The target was bacteriohemerythrin from Clostridium acetobutylicum: MFVWKDEFELGIDKIDNEHRKLFEIANKGYELLKNEFYVDKYDKIMDIIVELKEYAEFHFSEEEDYLASIGYKKLFTHKLEHDSFIKKVESFNIKEIDYDQDKYIQEMLDFVVTWIKEHILEKDREYID

The starting binder was a nanobody, numbered sequentially along its chain: EVQLLESGGGEVQPGGSLRLSCAASGFSIGFYGMSWYRQAPGKQREWVSTILADDGTYYAESVKGRFTISRDNAKNTLYLQMSSLRAEDTAVYYCAKLGPNPLDGDESSVDYWGQGTLVTVKP

Predicted complex (target, then binder):
Amino acid sequence: MFVWKDEFELGIDKIDNEHRKLFEIANKGYELLKNEFYVDKYDKIMDIIVELKEYAEFHFSEEEDYLASIGYKKLFTHKLEHDSFIKKVESFNIKEIDYDQDKYIQEMLDFVVTWIKEHILEKDREYID
Amino acid sequence: EVQLLESGGGEVQPGGSLRLSCAASGFSIGFYGMSWYRQAPGKQREWVSTILADDGTYYAESVKGRFTISRDNAKNTLYLQMSSLRAEDTAVYYCAKLGPNPLDGDESSVDYWGQGTLVTVKP
């Protein structure tokens, strides 16, 4: 479960709101995983991953446009990191897993949240300094 | 229970190739950093290669261009493709699962170790 902290604020309202939305979508996945009563929760979680991927693509496009507008020198490298994340998310496949699917989903959601947190704190913060 | 089981070691002539495998259980290999280390007789264990959770790959200078780290998430298996092997590559090779904040070449970043597989490059 992700909890928003002030350290994630970049000071660019549009970007900050999009970052909050990404974490909101990821938290839906955690809430579904905790709920023992959902039939088809794996399908619902994969639907959330699709929602996350689509919003991330939108957000990355917006962020890359902003970086271009300010002439950010490392824009190409930043875009490569965005593209790599999307490819990683596209590789997720619960149905091919031979072991505990709940553990796979927990680890998948943790990966996504950790990636977003570290990207904001280590890479996105560079362009506001 | 986390387990890491290496295989694929053996004897090889100089210039030869081997592929090491590390079968993982108890965690999903695709969401963590994974490394290969090696220990030659009488020497300290040294870092060989790392693949990070974001699939970025890194290599020790001594193996760069000759070794390739990869993984197969569906089989939960880490690989080290070794080519152009030299006598100095003779060692026990260890698979390692890294913690959440890995530092390249720093064993303090390792959460779990495999038991190792011996690679012998004949003189």
């Amino acid at each position: 479960m992700f909890v928003w902290k002030d350290e994630f604020e970049l000071g660019i309202d549009k970007i900050d709101n999009e970052h909050r939305k990404l974490f909101e979508i990821a938290n839906k996945g955690y809430e579904l995983l905790k709920n023992e009563f959902y039939v088809d929760k794996y399908d619902k979680i994969m639907d959330i991953i699709v929602e996350l991927k689509e919003y991330a693509e939108f957000h990355f496009s917006e962020e890359e446009d902003y970086l271009a507008s300010i002439g950010y020198k490392k824009l190409f490298t930043h875009k490569l990191e965005h593209d790599s994340f999307i490819k990683k998310v596209e590789s997720f496949n619960i149905k091919e897993i031979d072991y505990d699917q709940d553990k796979y989903i927990q680890e998948m959601l943790d990966f996504v949240v950790t990636w977003i947190k570290e990207h904001i704190l280590e890479k996105d913060r560079e362009y506001i300094d | 229970e986390v387990q890491l089981l290496e295989s694929g070691g053996g004897e090889v002539q100089p210039g030869g190739s081997l592929r090491l495998s590390c079968a993982a259980s108890g965690f999903s290999i695709g969401f963590y950093g994974m490394s290969w280390y090696r220990q030659a007789p009488g020497k300290q264990r040294e870092w060989v290669s790392t693949i990070l959770a974001d699939d970025g790959t890194y290599y020790a200078e001594s193996v760069k261009g000759r070794f390739t780290i990869s993984r197969d998430n569906a089989k939960n298996t880490l690989y080290l493709q070794m080519s152009s092997l030299r006598a100095e590559d003779t060692a026990v090779y260890y698979c390692a699962k890294l913690g959440p904040n890995p530092l390249d070449g720093d064993e303090s970043s390792v959460d779990y170790w495999g038991q190792g597989t011996l690679v012998t490059v004949k003189p």

The site was a largely helical surface where the target's Phe92, Tyr104, Met108 and Phe111 formed a hydrophobic patch, bordered by Lys88 and Glu107. The nanobody met it mainly through CDR1, with CDR2 alongside. All structures and outcomes described here came from computation, and none was checked at the bench.

The first mutant combined I29V in CDR1 with P102V in CDR3 and was a poorer predicted binder than the starting design. Neither original residue had a stable contact with the target, yet the mutant could not be placed on it reliably. The contacts did not explain this, and the starting design remained the current lead.

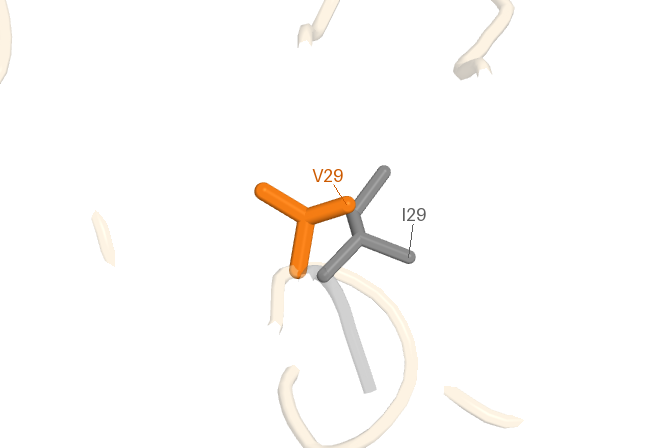
I29V, with the old side chain gray and the new one orange; target residues, blue in other close-ups, are too distant to appear. Each close-up shows one of several predicted models, with close polar atoms joined by dashes; the discussion ignores those that don't recur across predictions.

The CDR1 pair F27H and F31H also underperformed in silico. The binder's Phe27 had only grazed the target, but Phe31 had rested against target residues Phe92, Tyr104, Glu107, Met108 and Phe111. With the smaller, more polar histidines, no convincing binding mode emerged. Position 31 was the likelier cause, although the mutations were not separated.

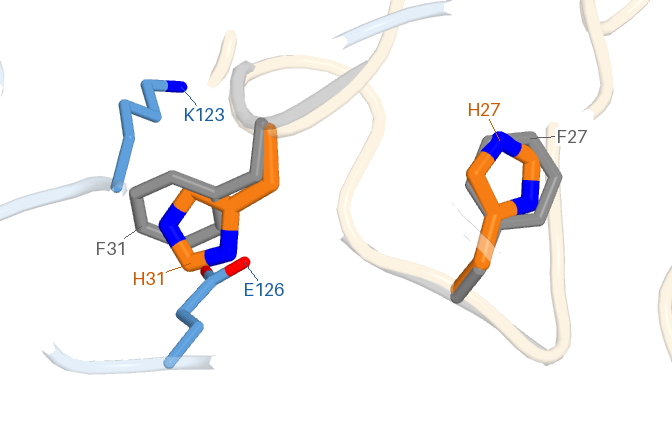
F31H and F27H, with the old binder laid onto the new pose, beside target Lys123 and Glu126.

S28F, in CDR1, was predicted to strengthen binding greatly. The serine had hydrogen-bonded to the target's Tyr99 and Glu107. Phenylalanine gave up those side-chain bonds, kept the backbone bond to Glu107, and settled against the target's Ile97, Lys103 and Tyr104. Burying a broad ring there probably repaid the loss of polar bonds that water could also supply. This mutant became the current lead.

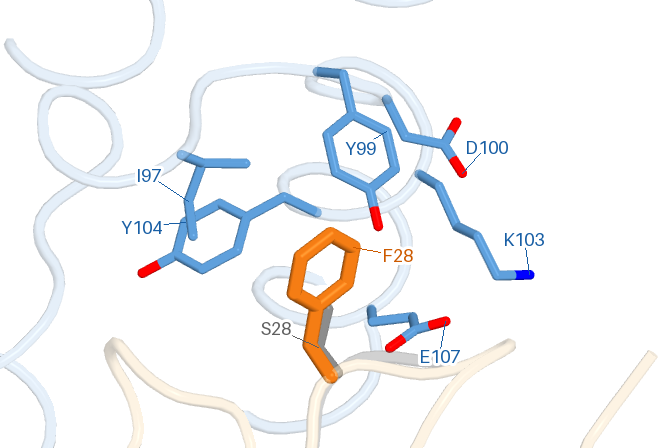
S28F among target Ile97, Tyr99, Asp100, Lys103, Tyr104 and Glu107.

Combining G26I in CDR1 with A53D in CDR2 was predicted to be very damaging. Ile26 gained a backbone hydrogen bond to the target's Lys103, and framework Ala74 reached its Glu96. However, the binder's Tyr32 lost its hold on target Glu107, and its Asp55 lost a salt bridge to target Lys88. Asp53 kept alanine's contacts but set a carboxylate against the target's Phe111, a plausible penalty that this pair could not isolate.

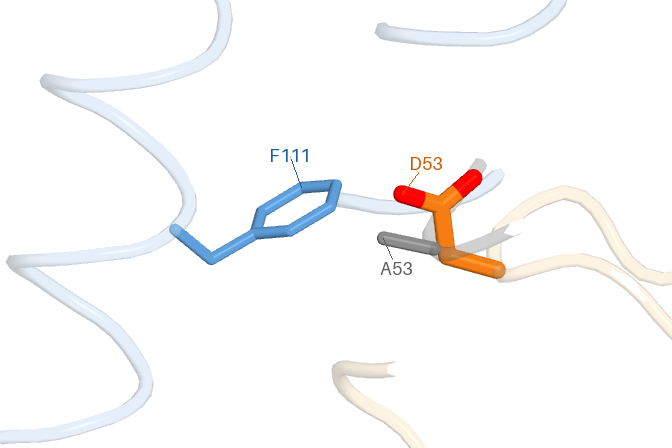
A53D beside target Phe111.

A53V alone was predicted to be tolerated, and the current lead stood. Like alanine, valine touched the target's Phe111 and made a backbone hydrogen bond to its Lys88, so the extra bulk found no new partner. The binder's Tyr32 hydrogen bond and Asp55 salt bridge disappeared here too, suggesting that those losses alone had not caused the previous result.

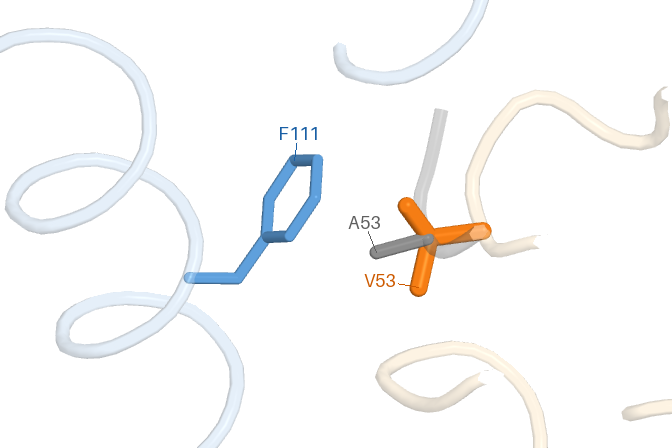
A53V beside target Phe111.

F31A was predicted to weaken binding severely. Cutting this CDR1 side chain to a methyl group removed the ring that had spanned the target's hydrophobic patch, and the nanobody's placement became uncertain. Alanine was presumably too short to fill the space.

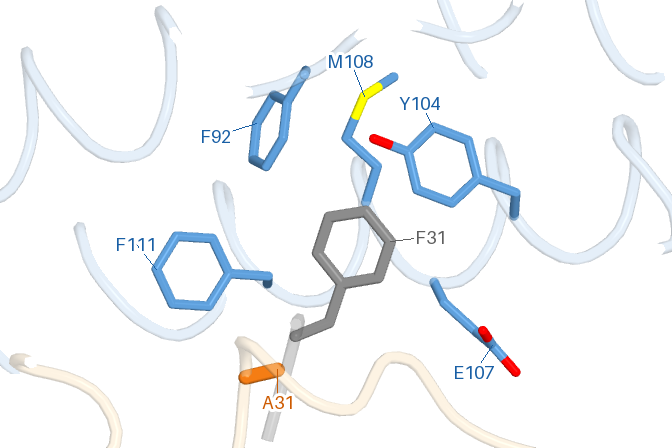
F31A with target Phe92, Tyr104, Glu107, Met108 and Phe111.

Next door, Y32K was predicted to be harmless, though no improvement, and was not kept. Tyrosine had leaned on the target's Glu107 and hydrogen-bonded to it, whereas lysine hardly reached it despite the complementary charge. New contacts may have compensated: the binder's Phe28 lay against Glu107, and framework Asn76 hydrogen-bonded to target Tyr99.

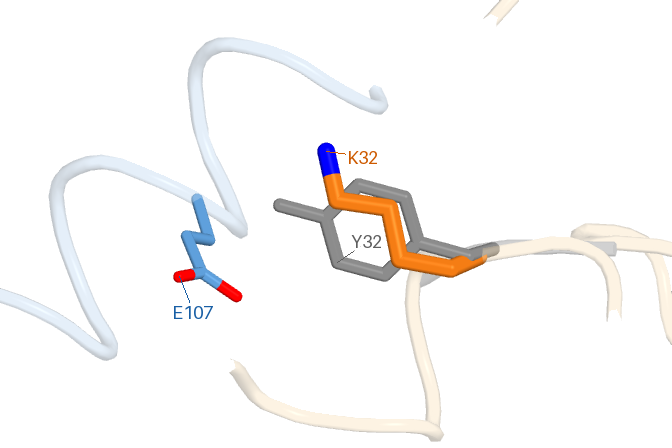
Y32K beside target Glu107.

F31M gave a far poorer predicted binder than the current lead. The ring's contacts with the hydrophobic patch gave way to an ill-defined complex. Methionine is nonpolar but flexible, so hydrophobicity alone seemed insufficient among the target's aromatic side chains.

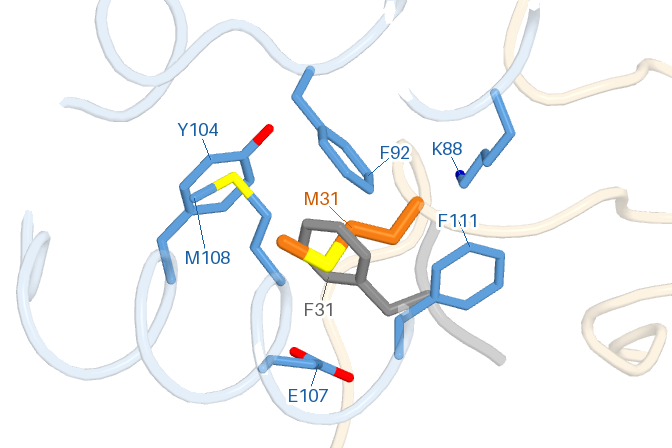
F31M with target Lys88, Phe92, Tyr104, Glu107, Met108 and Phe111.

F31S was likewise predicted to be very harmful, and it left no dependable pose. A small hydroxyl side chain offered neither the reach nor the nonpolar surface that phenylalanine had brought to the patch.

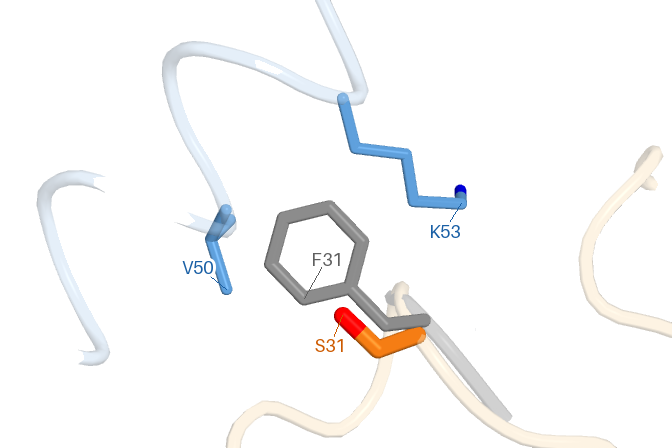
F31S, with the old binder laid onto the new pose, beside target Val50 and Lys53.

F31Y underperformed badly in silico. It kept the ring and added only a hydroxyl, yet the nanobody again lacked a credible position. The space among the target's Phe92, Met108 and Phe111 may have been too tight or too nonpolar for that group. Phe31 stayed in the binder.

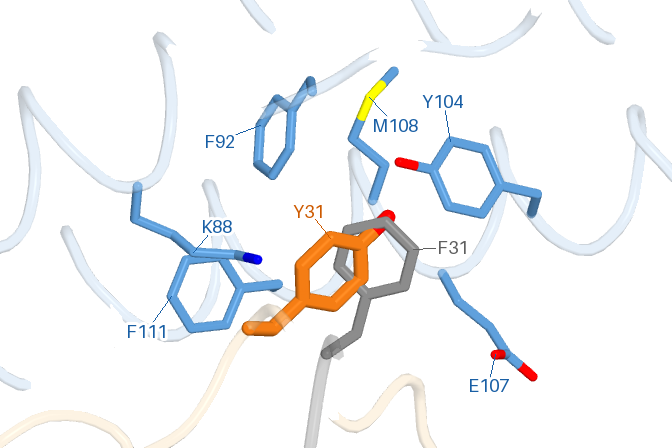
F31Y with target Lys88, Phe92, Tyr104, Glu107, Met108 and Phe111.

Elsewhere in CDR1, F28I was predicted to be strongly damaging. Phenylalanine had covered the target's Ile97, Lys103 and Tyr104, while the isoleucine mutant had no trustworthy interface. A shorter, branched side chain probably could not stand in for the flat ring.

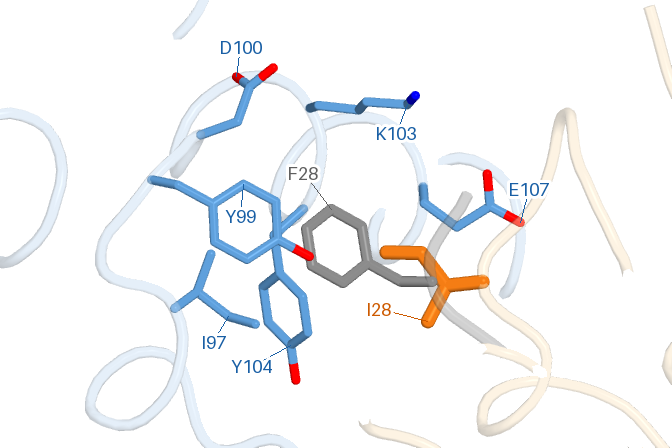
F28I among target Ile97, Tyr99, Lys103 and Tyr104.

F28T was also a much poorer predicted binder. Threonine hydrogen-bonded to the target's Tyr99 and still touched Tyr104, but lost Ile97, Lys103 and the backbone bond to Glu107. The nanobody shifted, so that its Gly26 backbone bonded to target Asp98 and its Ala53 left target Phe111. The new polar bonds apparently did not replace the aromatic packing, and Phe28 was retained.

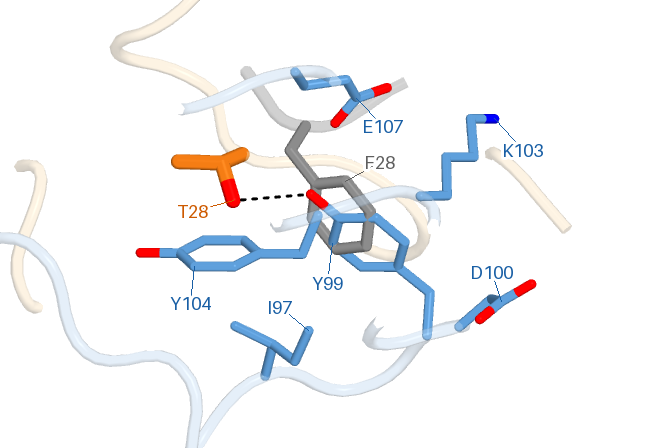
F28T among target Ile97, Tyr99, Lys103, Tyr104 and Glu107.

G30M, in CDR1, was predicted to be advantageous. Glycine had offered only a backbone hydrogen bond to the target's Lys88. Methionine preserved it and extended onto the target's Phe92 and Tyr104, although the binder's Tyr32 lost its hydrogen bond to Glu107. Either the added packing or a steadier loop without glycine could have helped. This mutant became the current lead.

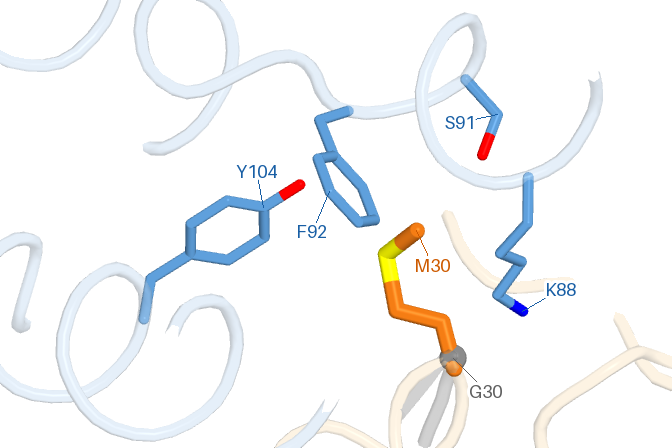
G30M with target Lys88, Ser91, Phe92 and Tyr104.

The reversion F28S, together with P100V in CDR3, was predicted to weaken binding sharply and gave no reliable complex. In the current lead, Phe28 had nestled against the target's Ile97, Tyr99, Lys103 and Tyr104, while Pro100 merely brushed its Thr114. Earlier mutants pointed to the missing ring, but an effect of the proline could not be excluded.

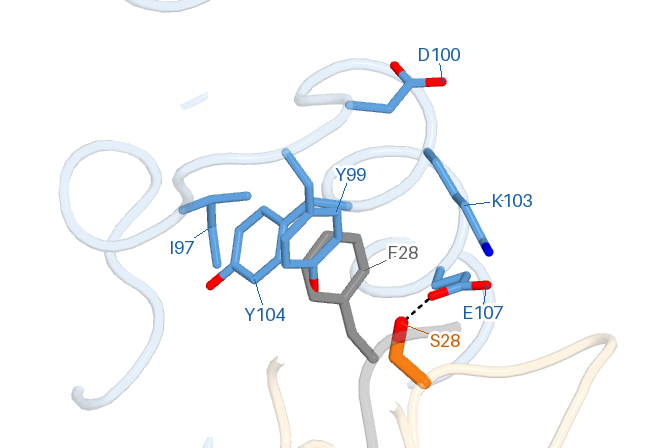
F28S among target Ile97, Tyr99, Lys103 and Tyr104.

A mutant carrying Y32F in CDR1 and P102L in CDR3 outperformed the current lead in silico and replaced it. Phe32 lay against the target's Glu107 as tyrosine had, shedding a hydroxyl that no longer bonded to it. Where proline had made no lasting contact, Leu102 met the target's Phe111, Thr114 and Trp115 and formed a backbone hydrogen bond to Glu118. This extended the interface along a largely nonpolar helix face, but neither mutation could be credited separately.

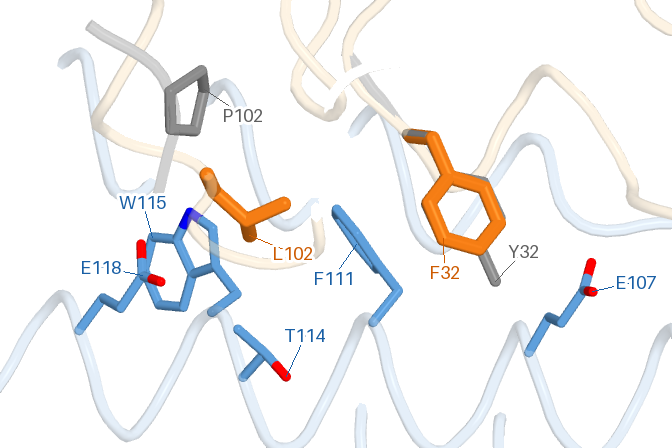
P102L and Y32F, with the old binder laid onto the new pose, beside target Glu107, Phe111, Thr114, Trp115 and Glu118.

L102W was predicted to be neutral and was not adopted. Tryptophan lost leucine's contacts with the target helix and established no steady ones of its own. The contacts did not explain the unchanged outcome, which cautioned against attributing the previous gain to leucine's packing.

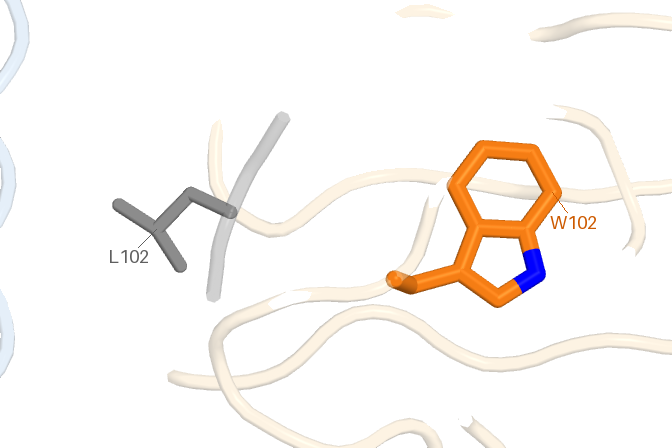
L102W, with the old binder laid onto the new pose and no target residue near enough to draw.

In CDR2, D55G was predicted to be harmful. It removed the salt bridge to the target's Lys88 and put nothing in its place. Since A53V had lost that bridge without penalty, extra loop flexibility from glycine may also have mattered. Asp55 was kept.

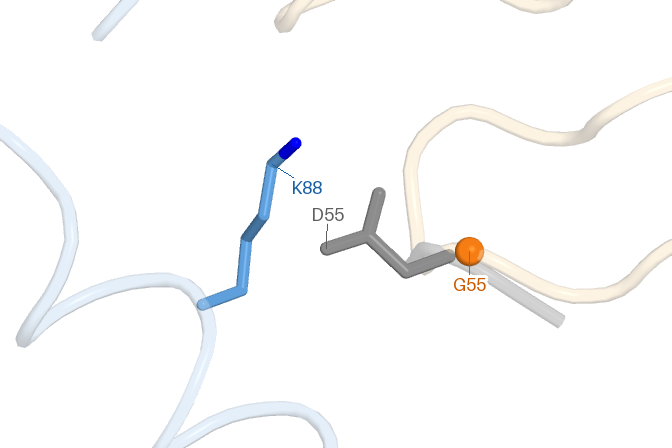
D55G beside target Lys88.

M30A was predicted to be tolerated, leaving the current lead in place. Alanine kept the backbone bond to target Lys88 but no longer reached Phe92 or Tyr104, while the binder's Gly26 gained a backbone bond to target Lys103. That bond may have compensated, or the earlier benefit may have come mostly from replacing glycine.

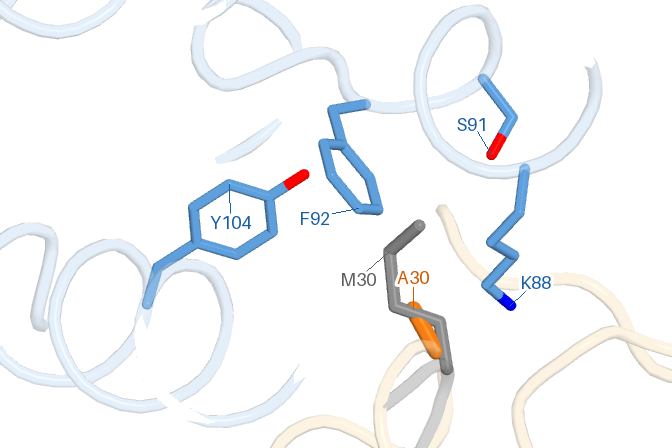
M30A with target Lys88, Ser91, Phe92 and Tyr104.

The best design overall carried S28F, G30M, Y32F and P102L: EVQLLESGGGEVQPGGSLRLSCAASGFFIMFFGMSWYRQAPGKQREWVSTILADDGTYYAESVKGRFTISRDNAKNTLYLQMSSLRAEDTAVYYCAKLGPNLLDGDESSVDYWGQGTLVTVKP

It was a far better predicted binder than the starting nanobody, although its interface was modelled with only moderate confidence.

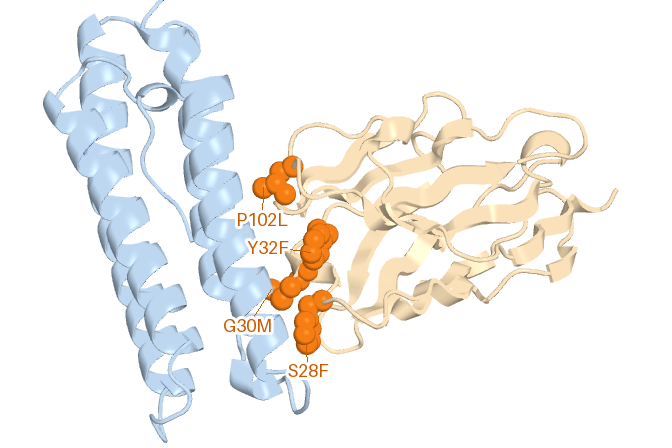
The final complex, with the target pale blue, the binder pale orange and the mutated side chains as orange spheres.

For this target, the predictions favored an interface built on two CDR1 phenylalanines: Phe31 in the hydrophobic patch, and Phe28 against the target's Ile97, Tyr99, Lys103 and Tyr104. Around them, they favored methionine or alanine at binder position 30, a small nonpolar residue at 53, and Asp55 opposite target Lys88. The binder's Phe32 and Leu102 were favored as a pair, though each position accepted a quite different side chain at some stage. The changes to avoid were glycine at 55, possibly a negative charge at 53, and above all replacing either anchoring ring, for which polar residues, aliphatic ones and even tyrosine at 31 were poor predicted substitutes.